Mutating a minibinder against a TF-B3 domain

A tyrosine in a surface loop, flanked by an aspartate and two lysines, was the landmark of this site on the TF-B3 domain-containing protein from Rhamnella rubrinervis. The binder was a 79-residue miniprotein. Every structure and binding effect described here was predicted by computation, and none was measured.

Target: MAEAITVVGYEKRLTSTDVSQKLTVPGHWLQILPSLEDNNNNVQIRVLDGEGMCWEFYLSKRGAGDYKKPVLQSKEWLQFVRNKELRVGDKITIQREDDHFRGSQYRVMVEHQ

Starting binder: MTPKEFLKLMEGVVKTEKDINKVDEKKEEYAILYGVDFLPEMDVEKDSKGNDIVIIKVFDLKGKLVDQIRVLFDKHKNQ

Predicted complex (target, then binder):
Amino acid sequence: MAEAITVVGYEKRLTSTDVSQKLTVPGHWLQILPSLEDNNNNVQIRVLDGEGMCWEFYLSKRGAGDYKKPVLQSKEWLQFVRNKELRVGDKITIQREDDHFRGSQYRVMVEHQ
Amino acid sequence: MTPKEFLKLMEGVVKTEKDINKVDEKKEEYAILYGVDFLPEMDVEKDSKGNDIVIIKVFDLKGKLVDQIRVLFDKHKNQ
């Protein structure tokens, strides 16, 4: 029996901080996100949405650099928030999905509350 | 445990831990241990002098901010 691949969604229910400032990345998302090294203040990720649009987000370090969990930088993240009309309590899911044709490494899905 | 009690507990953790990542771990551990009905999150900002400021936020289950604290993280406090 072929096992159906259950996509283990890396989910976050959005907080007021996420909607108004930046996306605070949940710790378990680090399993699929690229690493930030000491000399690398940010890393671009390309994310495909359910409408076929590709978004360029930047993962960046917080604080002085010892804290391991990053954020998605405000500028690009908030453009996505506005475009999708995201509100507090909405849910996003990210998954690893390489798309050679579009050059993206992730897919994002949105569920409005 | 209430959001204010949780934040008071976390203030003590920030002031005593030397590893900023351990603060985050204890936040998760205490949320589970006390079975809280709110969503704590940790943020970190850098002040103008380059020091970490740890922010512990508490959101309700709908994602709305209820309360927070801001605590200077002094990794040299036990020196």
């Amino acid at each position: 029996m072929a096992e159906a691949i259950t996509v283990v969604g890396y989910e976050k229910r959005l907080t007021s901080t996420d909607v108004s400032q930046k996306l605070t990345v949940p710790g378990h998302w680090l399993q699929i996100l690229p690493s930030l090294e000491d000399n690398n203040n940010n890393v671009q990720i390309r994310v495909l949405d359910g409408e076929g649009m590709c978004w360029e987000f930047y993962l960046s370090k917080r604080g002085a650099g010892d804290y391991k969990k990053p954020v998605l930088q405000s500028k690009e993240w908030l453009q996505f928030v506005r475009n999708k009309e995201l509100r507090v309590g909405d849910k996003i899911t990210i998954q690893r999905e390489d798309d050679h044709f579009r050059g993206s490494q992730y897919r994002v899905m949105v569920e409005h509350q | 445990m209430t959001p204010k009690e949780f934040l008071k507990l976390m203030e003590g953790v920030v002031k005593t831990e030397k590893d900023i990542n351990k603060v985050d771990e204890k936040k998760e551990e205490y949320a589970i241990l006390y079975g809280v009905d709110f969503l704590p999150e940790m943020d970190v900002e850098k002040d103008s002098k380059g020091n970490d400021i740890v922010i512990i936020k508490v959101f309700d289950l709908k994602g709305k901010l209820v309360d927070q604290i801001r605590v200077l993280f002094d990794k040299h406090k036990n020196q």

At the start, binder Ile20, Asn21 and Asp24 in helix 2, and Met42 and Val44 in strand 1, gathered around that tyrosine, target Tyr67. Each variant was built on and compared with the best design so far, called the baseline.

The first variant was D24W/E28Q/E41Y. Binder Asp24 had hydrogen-bonded to target Tyr67 and formed a salt bridge with target Lys69, which binder Glu28 only grazed. In strand 1, binder Glu41 had paired with target Lys12. The variant scored far below the baseline. No reliable pose emerged, perhaps because bulky rings replaced two charge pairs, though no single mutation could be blamed.

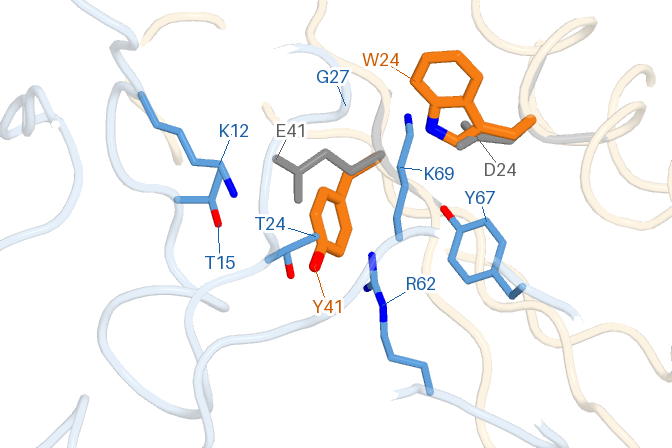
E41Y and D24W overlaid on the earlier pose, with old side chains gray, new ones orange, and target residues including Lys12, Tyr67 and Lys69 blue. Each close-up shows one of several predicted models, with close polar atoms joined by dashes; the text goes by what most predictions agree on, which may be fewer bonds.

K46L/D52E/F59E changed strands 1 and 2. Binder Lys46 had rested against target Gly63, binder Asp52 had bonded to the backbone of target Ala64, and binder Phe59 had lain on target Thr15. This came out ahead in the prediction and became the baseline. Leu46 met target Ala64, Glu52 reached the backbone of target Asp66 despite their like charges, and Glu59 hydrogen-bonded to both backbone and side chain of target Ser16. Binder Glu41 also gained a bond to target Thr24. The added hydrogen bonds plausibly helped, but the credit belonged to the set.

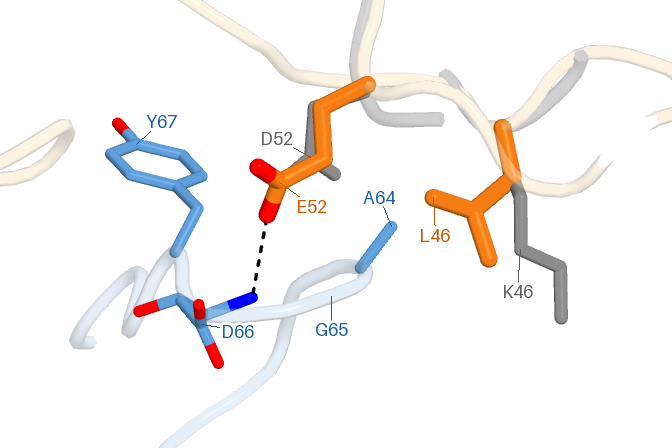
D52E and K46L near target Ala64, Gly65 and Asp66, with the old binder overlaid on the new pose.

K62N altered a binder loop lysine that only brushed target Val88. It was far inferior by the score. The asparagine skimmed target Gly27 and Gln31, the binder shifted, and its Asp24 lost the hydrogen bond to target Tyr67. That distant loss may have mattered more than the local change.

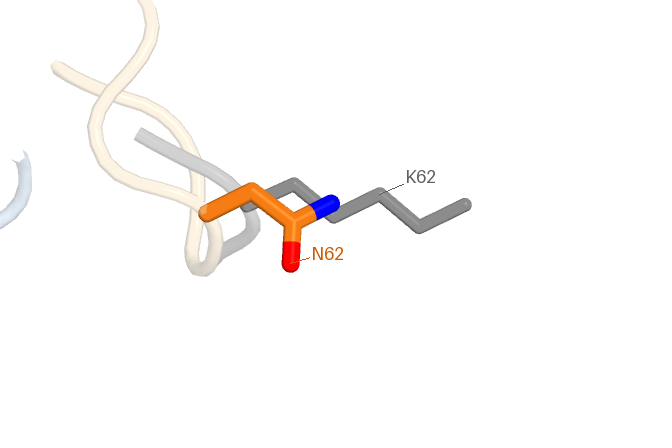
K62N, with the old binder overlaid on the new pose.

V71L enlarged a strand 3 residue with no lasting target contact. It scored above the baseline and was carried forward. Leu71 also stayed off the target, but binder Asp24 regained its salt bridge to target Lys69 and binder Glu28 formed one too. Altered packing within the binder may have positioned helix 2 better.

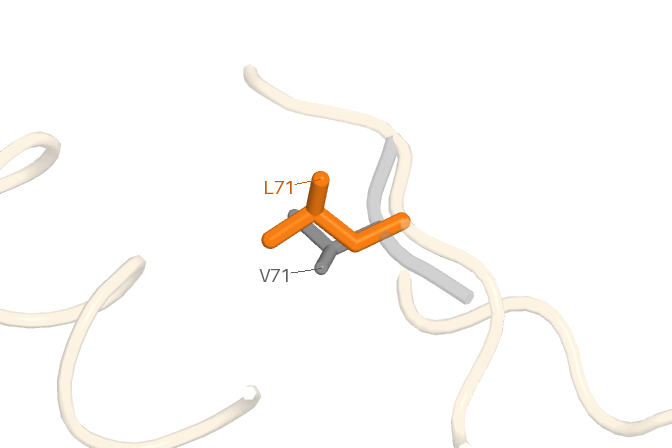
V71L, with the old binder overlaid on the new pose.

E59S shortened the glutamate that held target Ser16. The variant fell far behind in the prediction and could not be placed with confidence. Serine can hydrogen-bond, but it was probably too short to reach a patch that both phenylalanine and glutamate had touched.

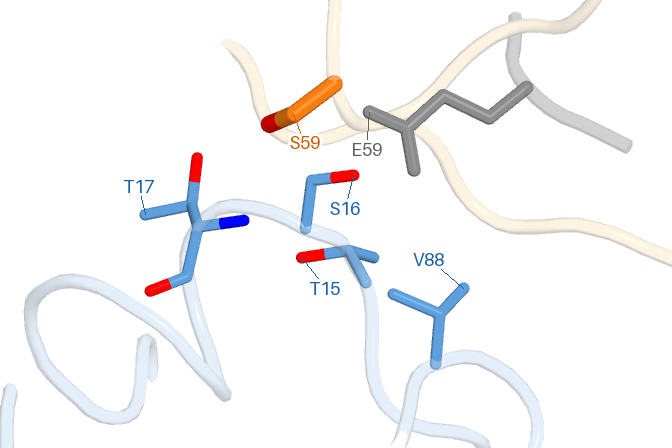
E59S on the earlier pose, near target Thr15, Ser16 and Thr17.

V44I added one carbon to a valine nestled against target Tyr67. It scored far below the baseline. Isoleucine still touched the tyrosine, but binder Met42 lost its backbone hydrogen bond to it, suggesting there was little spare room around the ring.

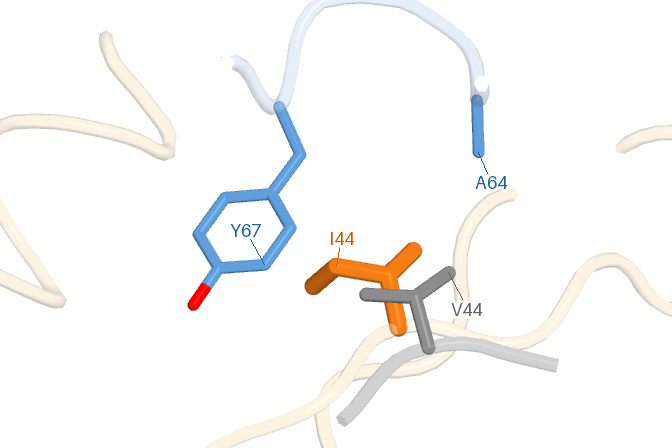
V44I beside target Ala64 and Tyr67.

E52K reversed the charge of a residue that lay against target Gly65 and bonded to the backbone of target Asp66. By the score, it was greatly inferior. Lysine did form a salt bridge with that aspartate, but gave up both earlier contacts. Holding the loop's backbone apparently counted for more than complementing its charge.

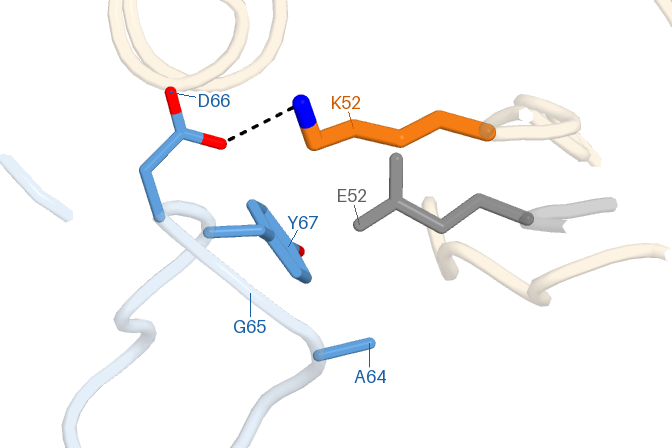
E52K beside target Gly65, Asp66 and Tyr67.

K27M replaced a helix 2 lysine that made no persistent contact with the target. It came out ahead and joined the baseline. Methionine made none either, and binder Glu41 stopped leaning on target Thr15, so the contacts did not explain the gain.

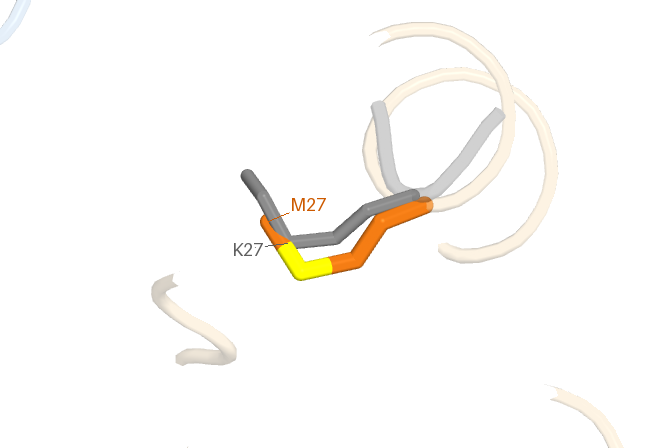
K27M on the binder.

D24S trimmed the aspartate that engaged target Tyr67 and Lys69. It scored below the baseline. Serine kept the hydrogen bond and packing with the tyrosine but lost the lysine, which pointed to a role for the negative charge.

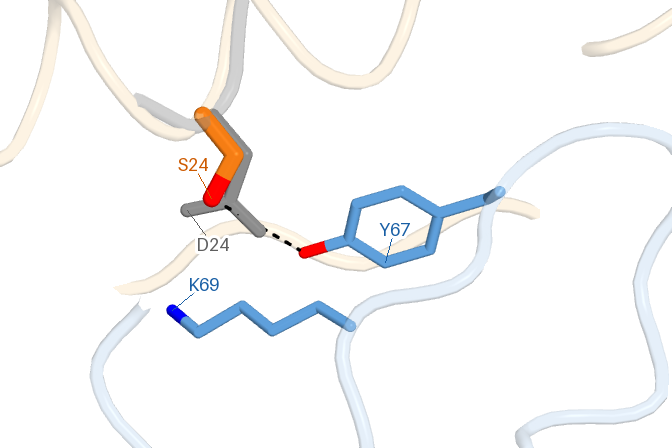
D24S beside target Tyr67 and Lys69.

N21D changed an asparagine that touched target Tyr67 and bonded to the backbone of target Asp66 and Lys68. The prediction put it behind. Aspartate kept the other contacts but lost the bond to Asp66, probably because a carboxylate cannot donate a hydrogen bond as an amide can. Binder Glu52 also left target Gly65, and gains elsewhere, including a salt bridge from binder Asp43 to target Arg62, did not compensate.

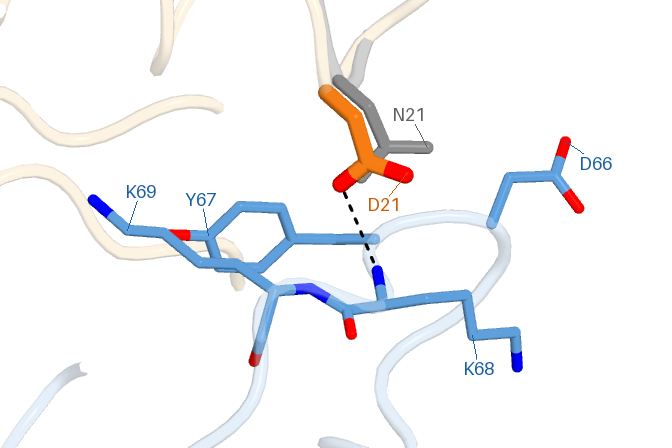
N21D beside target Asp66, Tyr67 and Lys68.

Next came E28L/L61Y/K62W. Binder Glu28 had touched target Pro26, bonded to the backbone of target Gly27 and paired with target Lys69. The backbone of binder Leu61 had bonded to target Gln113, while binder Lys62 had grazed target Val88. The variant scored far below the baseline, with no dependable pose. Losing the glutamate's polar contacts was one plausible cause, and crowding by the new rings another.

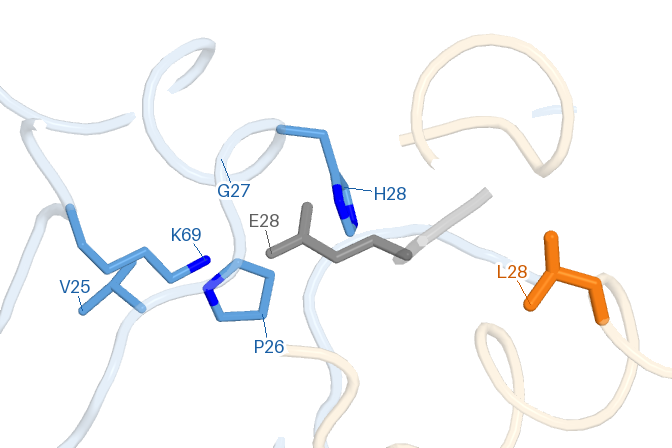
E28L on the earlier pose, near target Pro26, Gly27 and Lys69.

K75R swapped a loop lysine that formed a salt bridge with target Asp66. It came out far behind. Although still positive, arginine held no stable contact, the pose moved, and binder Asn21 came off target Tyr67. The pairing seemed to depend on shape as well as charge.

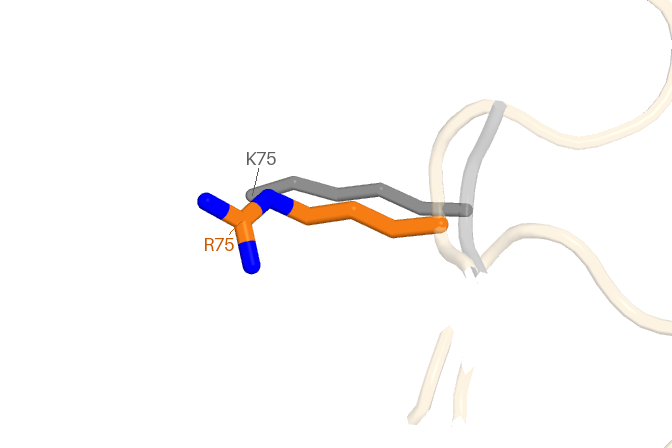
K75R, with the old binder overlaid on the new pose.

E28Q/M42L/E59Q made conservative changes to residues that engaged target Lys69, Tyr67 and Ser16, respectively. The result was far inferior by the score. Leu42 and Gln59 preserved their predecessors' contacts, whereas Gln28 lost its hold and binder Asp24 no longer packed against target Lys69. Position 28 was thus the likeliest cause, though it was not isolated here.

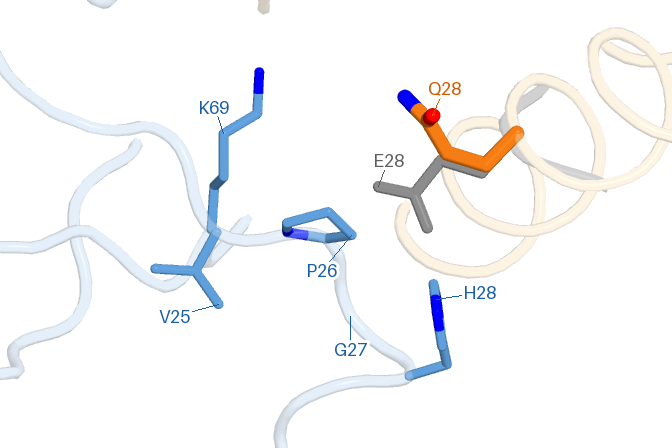
E28Q beside target Pro26, Gly27 and Lys69.

D24Y put a ring where the aspartate met target Tyr67 and Lys69. It scored far below the baseline and gave no trustworthy pose. Since serine also removed the charge at a smaller cost, bulk was probably an added problem, consistent with the earlier tryptophan variant.

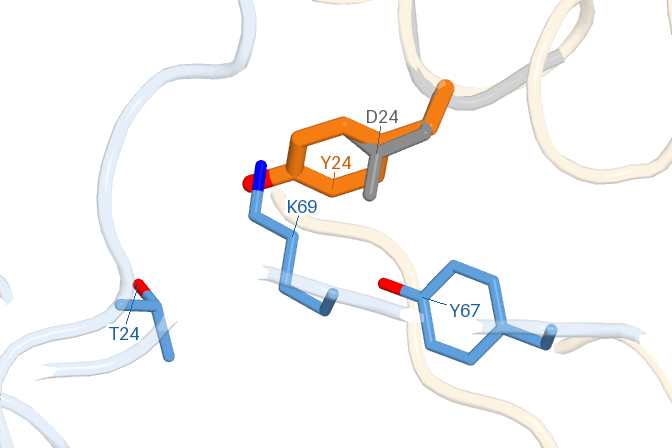
D24Y on the earlier pose, near target Thr24, Tyr67 and Lys69.

E28N shortened and neutralized the glutamate spanning target Pro26, Gly27 and Lys69. It came out behind. Asparagine retained only the proline contact, presumably lacking the reach for the backbone bond as well as the charge for the salt bridge.

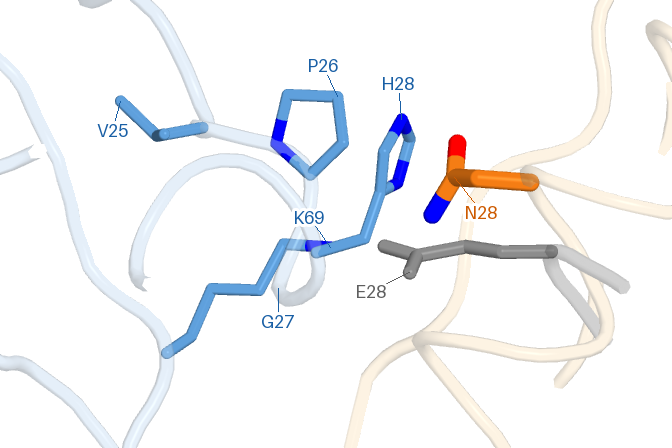
E28N beside target Pro26, Gly27 and Lys69.

I32T changed a helix 2 residue in glancing contact with target Val8. It scored about level with the baseline and was not kept. Threonine made no regular contact, so this position probably contributed little.

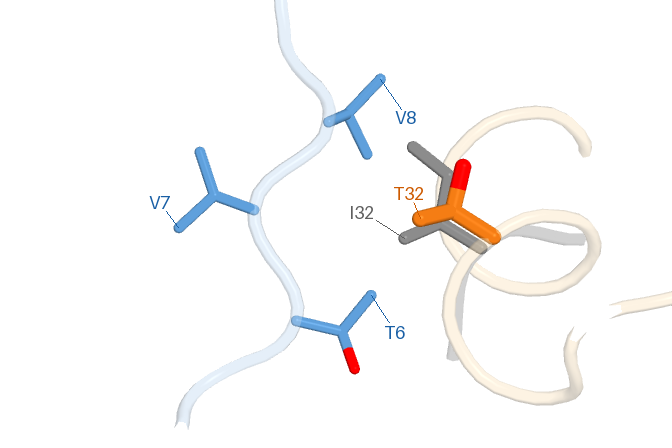
I32T near target Thr6, Val7 and Val8.

E28V placed a branched hydrophobic residue where glutamate had held target Gly27 and Lys69. The prediction left it far behind, without a credible pose. Valine's side chain could make neither polar contact, and its poor fit in helices may have added to the cost.

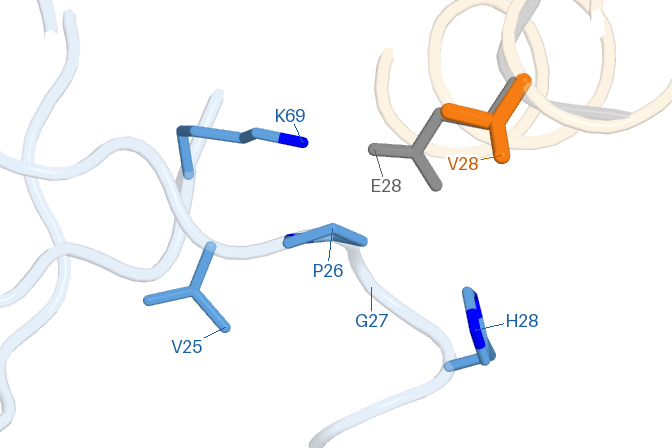
E28V on the earlier pose, near target Pro26, Gly27 and Lys69.

E28L/M42F/L61F replaced that same glutamate, the methionine on target Tyr67 and the leucine bonded to target Gln113. It was greatly inferior by the score. The pose was too uncertain to read, but a lost salt bridge and crowding at the tyrosine were both reasonable suspects.

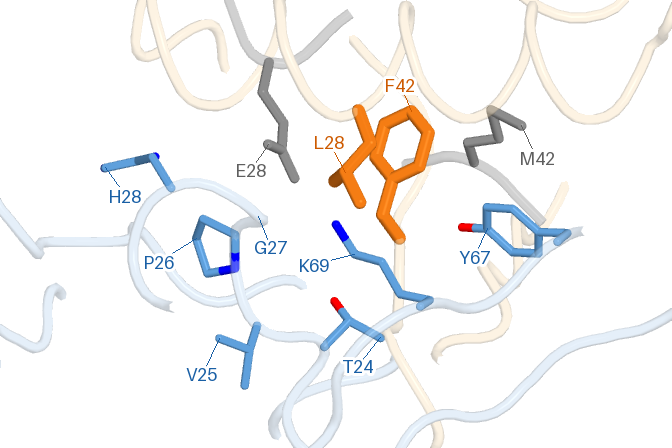
E28L and M42F on the earlier pose, near target Pro26, Tyr67 and Lys69.

E52Y substituted an aromatic residue for the glutamate along target Gly65 and Asp66. It scored far below the baseline. Tyrosine found no lasting contact and the binder shifted. As with lysine, removing the like charge apparently could not repay the lost backbone bond.

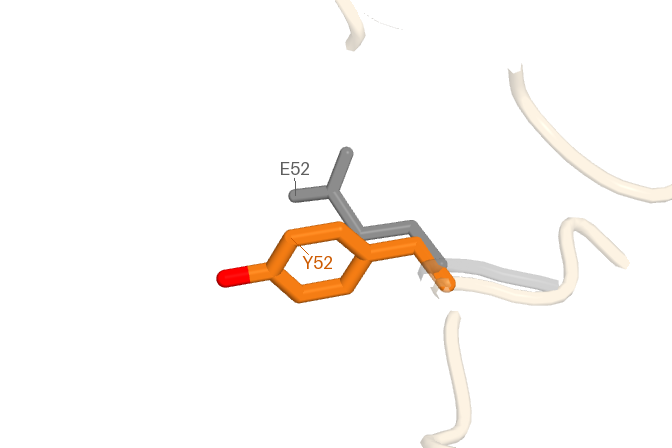
E52Y, with the old binder overlaid on the new pose.

The best design overall carried K27M/K46L/D52E/F59E/V71L. It scored far above the start, and its interface was predicted with confidence.

Final binder: MTPKEFLKLMEGVVKTEKDINKVDEKMEEYAILYGVDFLPEMDVELDSKGNEIVIIKVEDLKGKLVDQIRLLFDKHKNQ

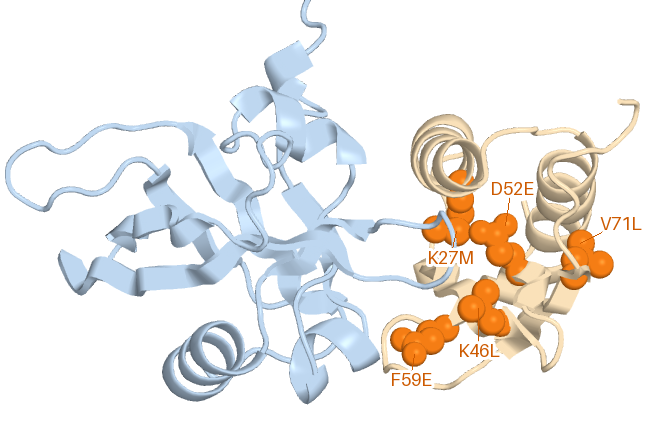
The final complex, with the target pale blue, the binder pale orange and side chains that differ from the start as orange spheres.

The predictions favored a snug fit around target Tyr67, built from binder Ile20, Met42 and Val44, an amide at 21 and a small acid at 24. Target Lys69 was best served by binder Asp24 and Glu28 together. Polar contacts to the target backbone recurred, from binder Asn21 and glutamates at 28, 52 and 59, while binder Lys75 supplied the countercharge for target Asp66. Away from the interface, binder Met27 and Leu71 were preferred. The predictions argued against aromatics at binder positions 24 and 52, neutral residues at 28, extra bulk at 44, serine at 59, asparagine at 62, arginine at 75, and trading the backbone bond at 52 for a salt bridge.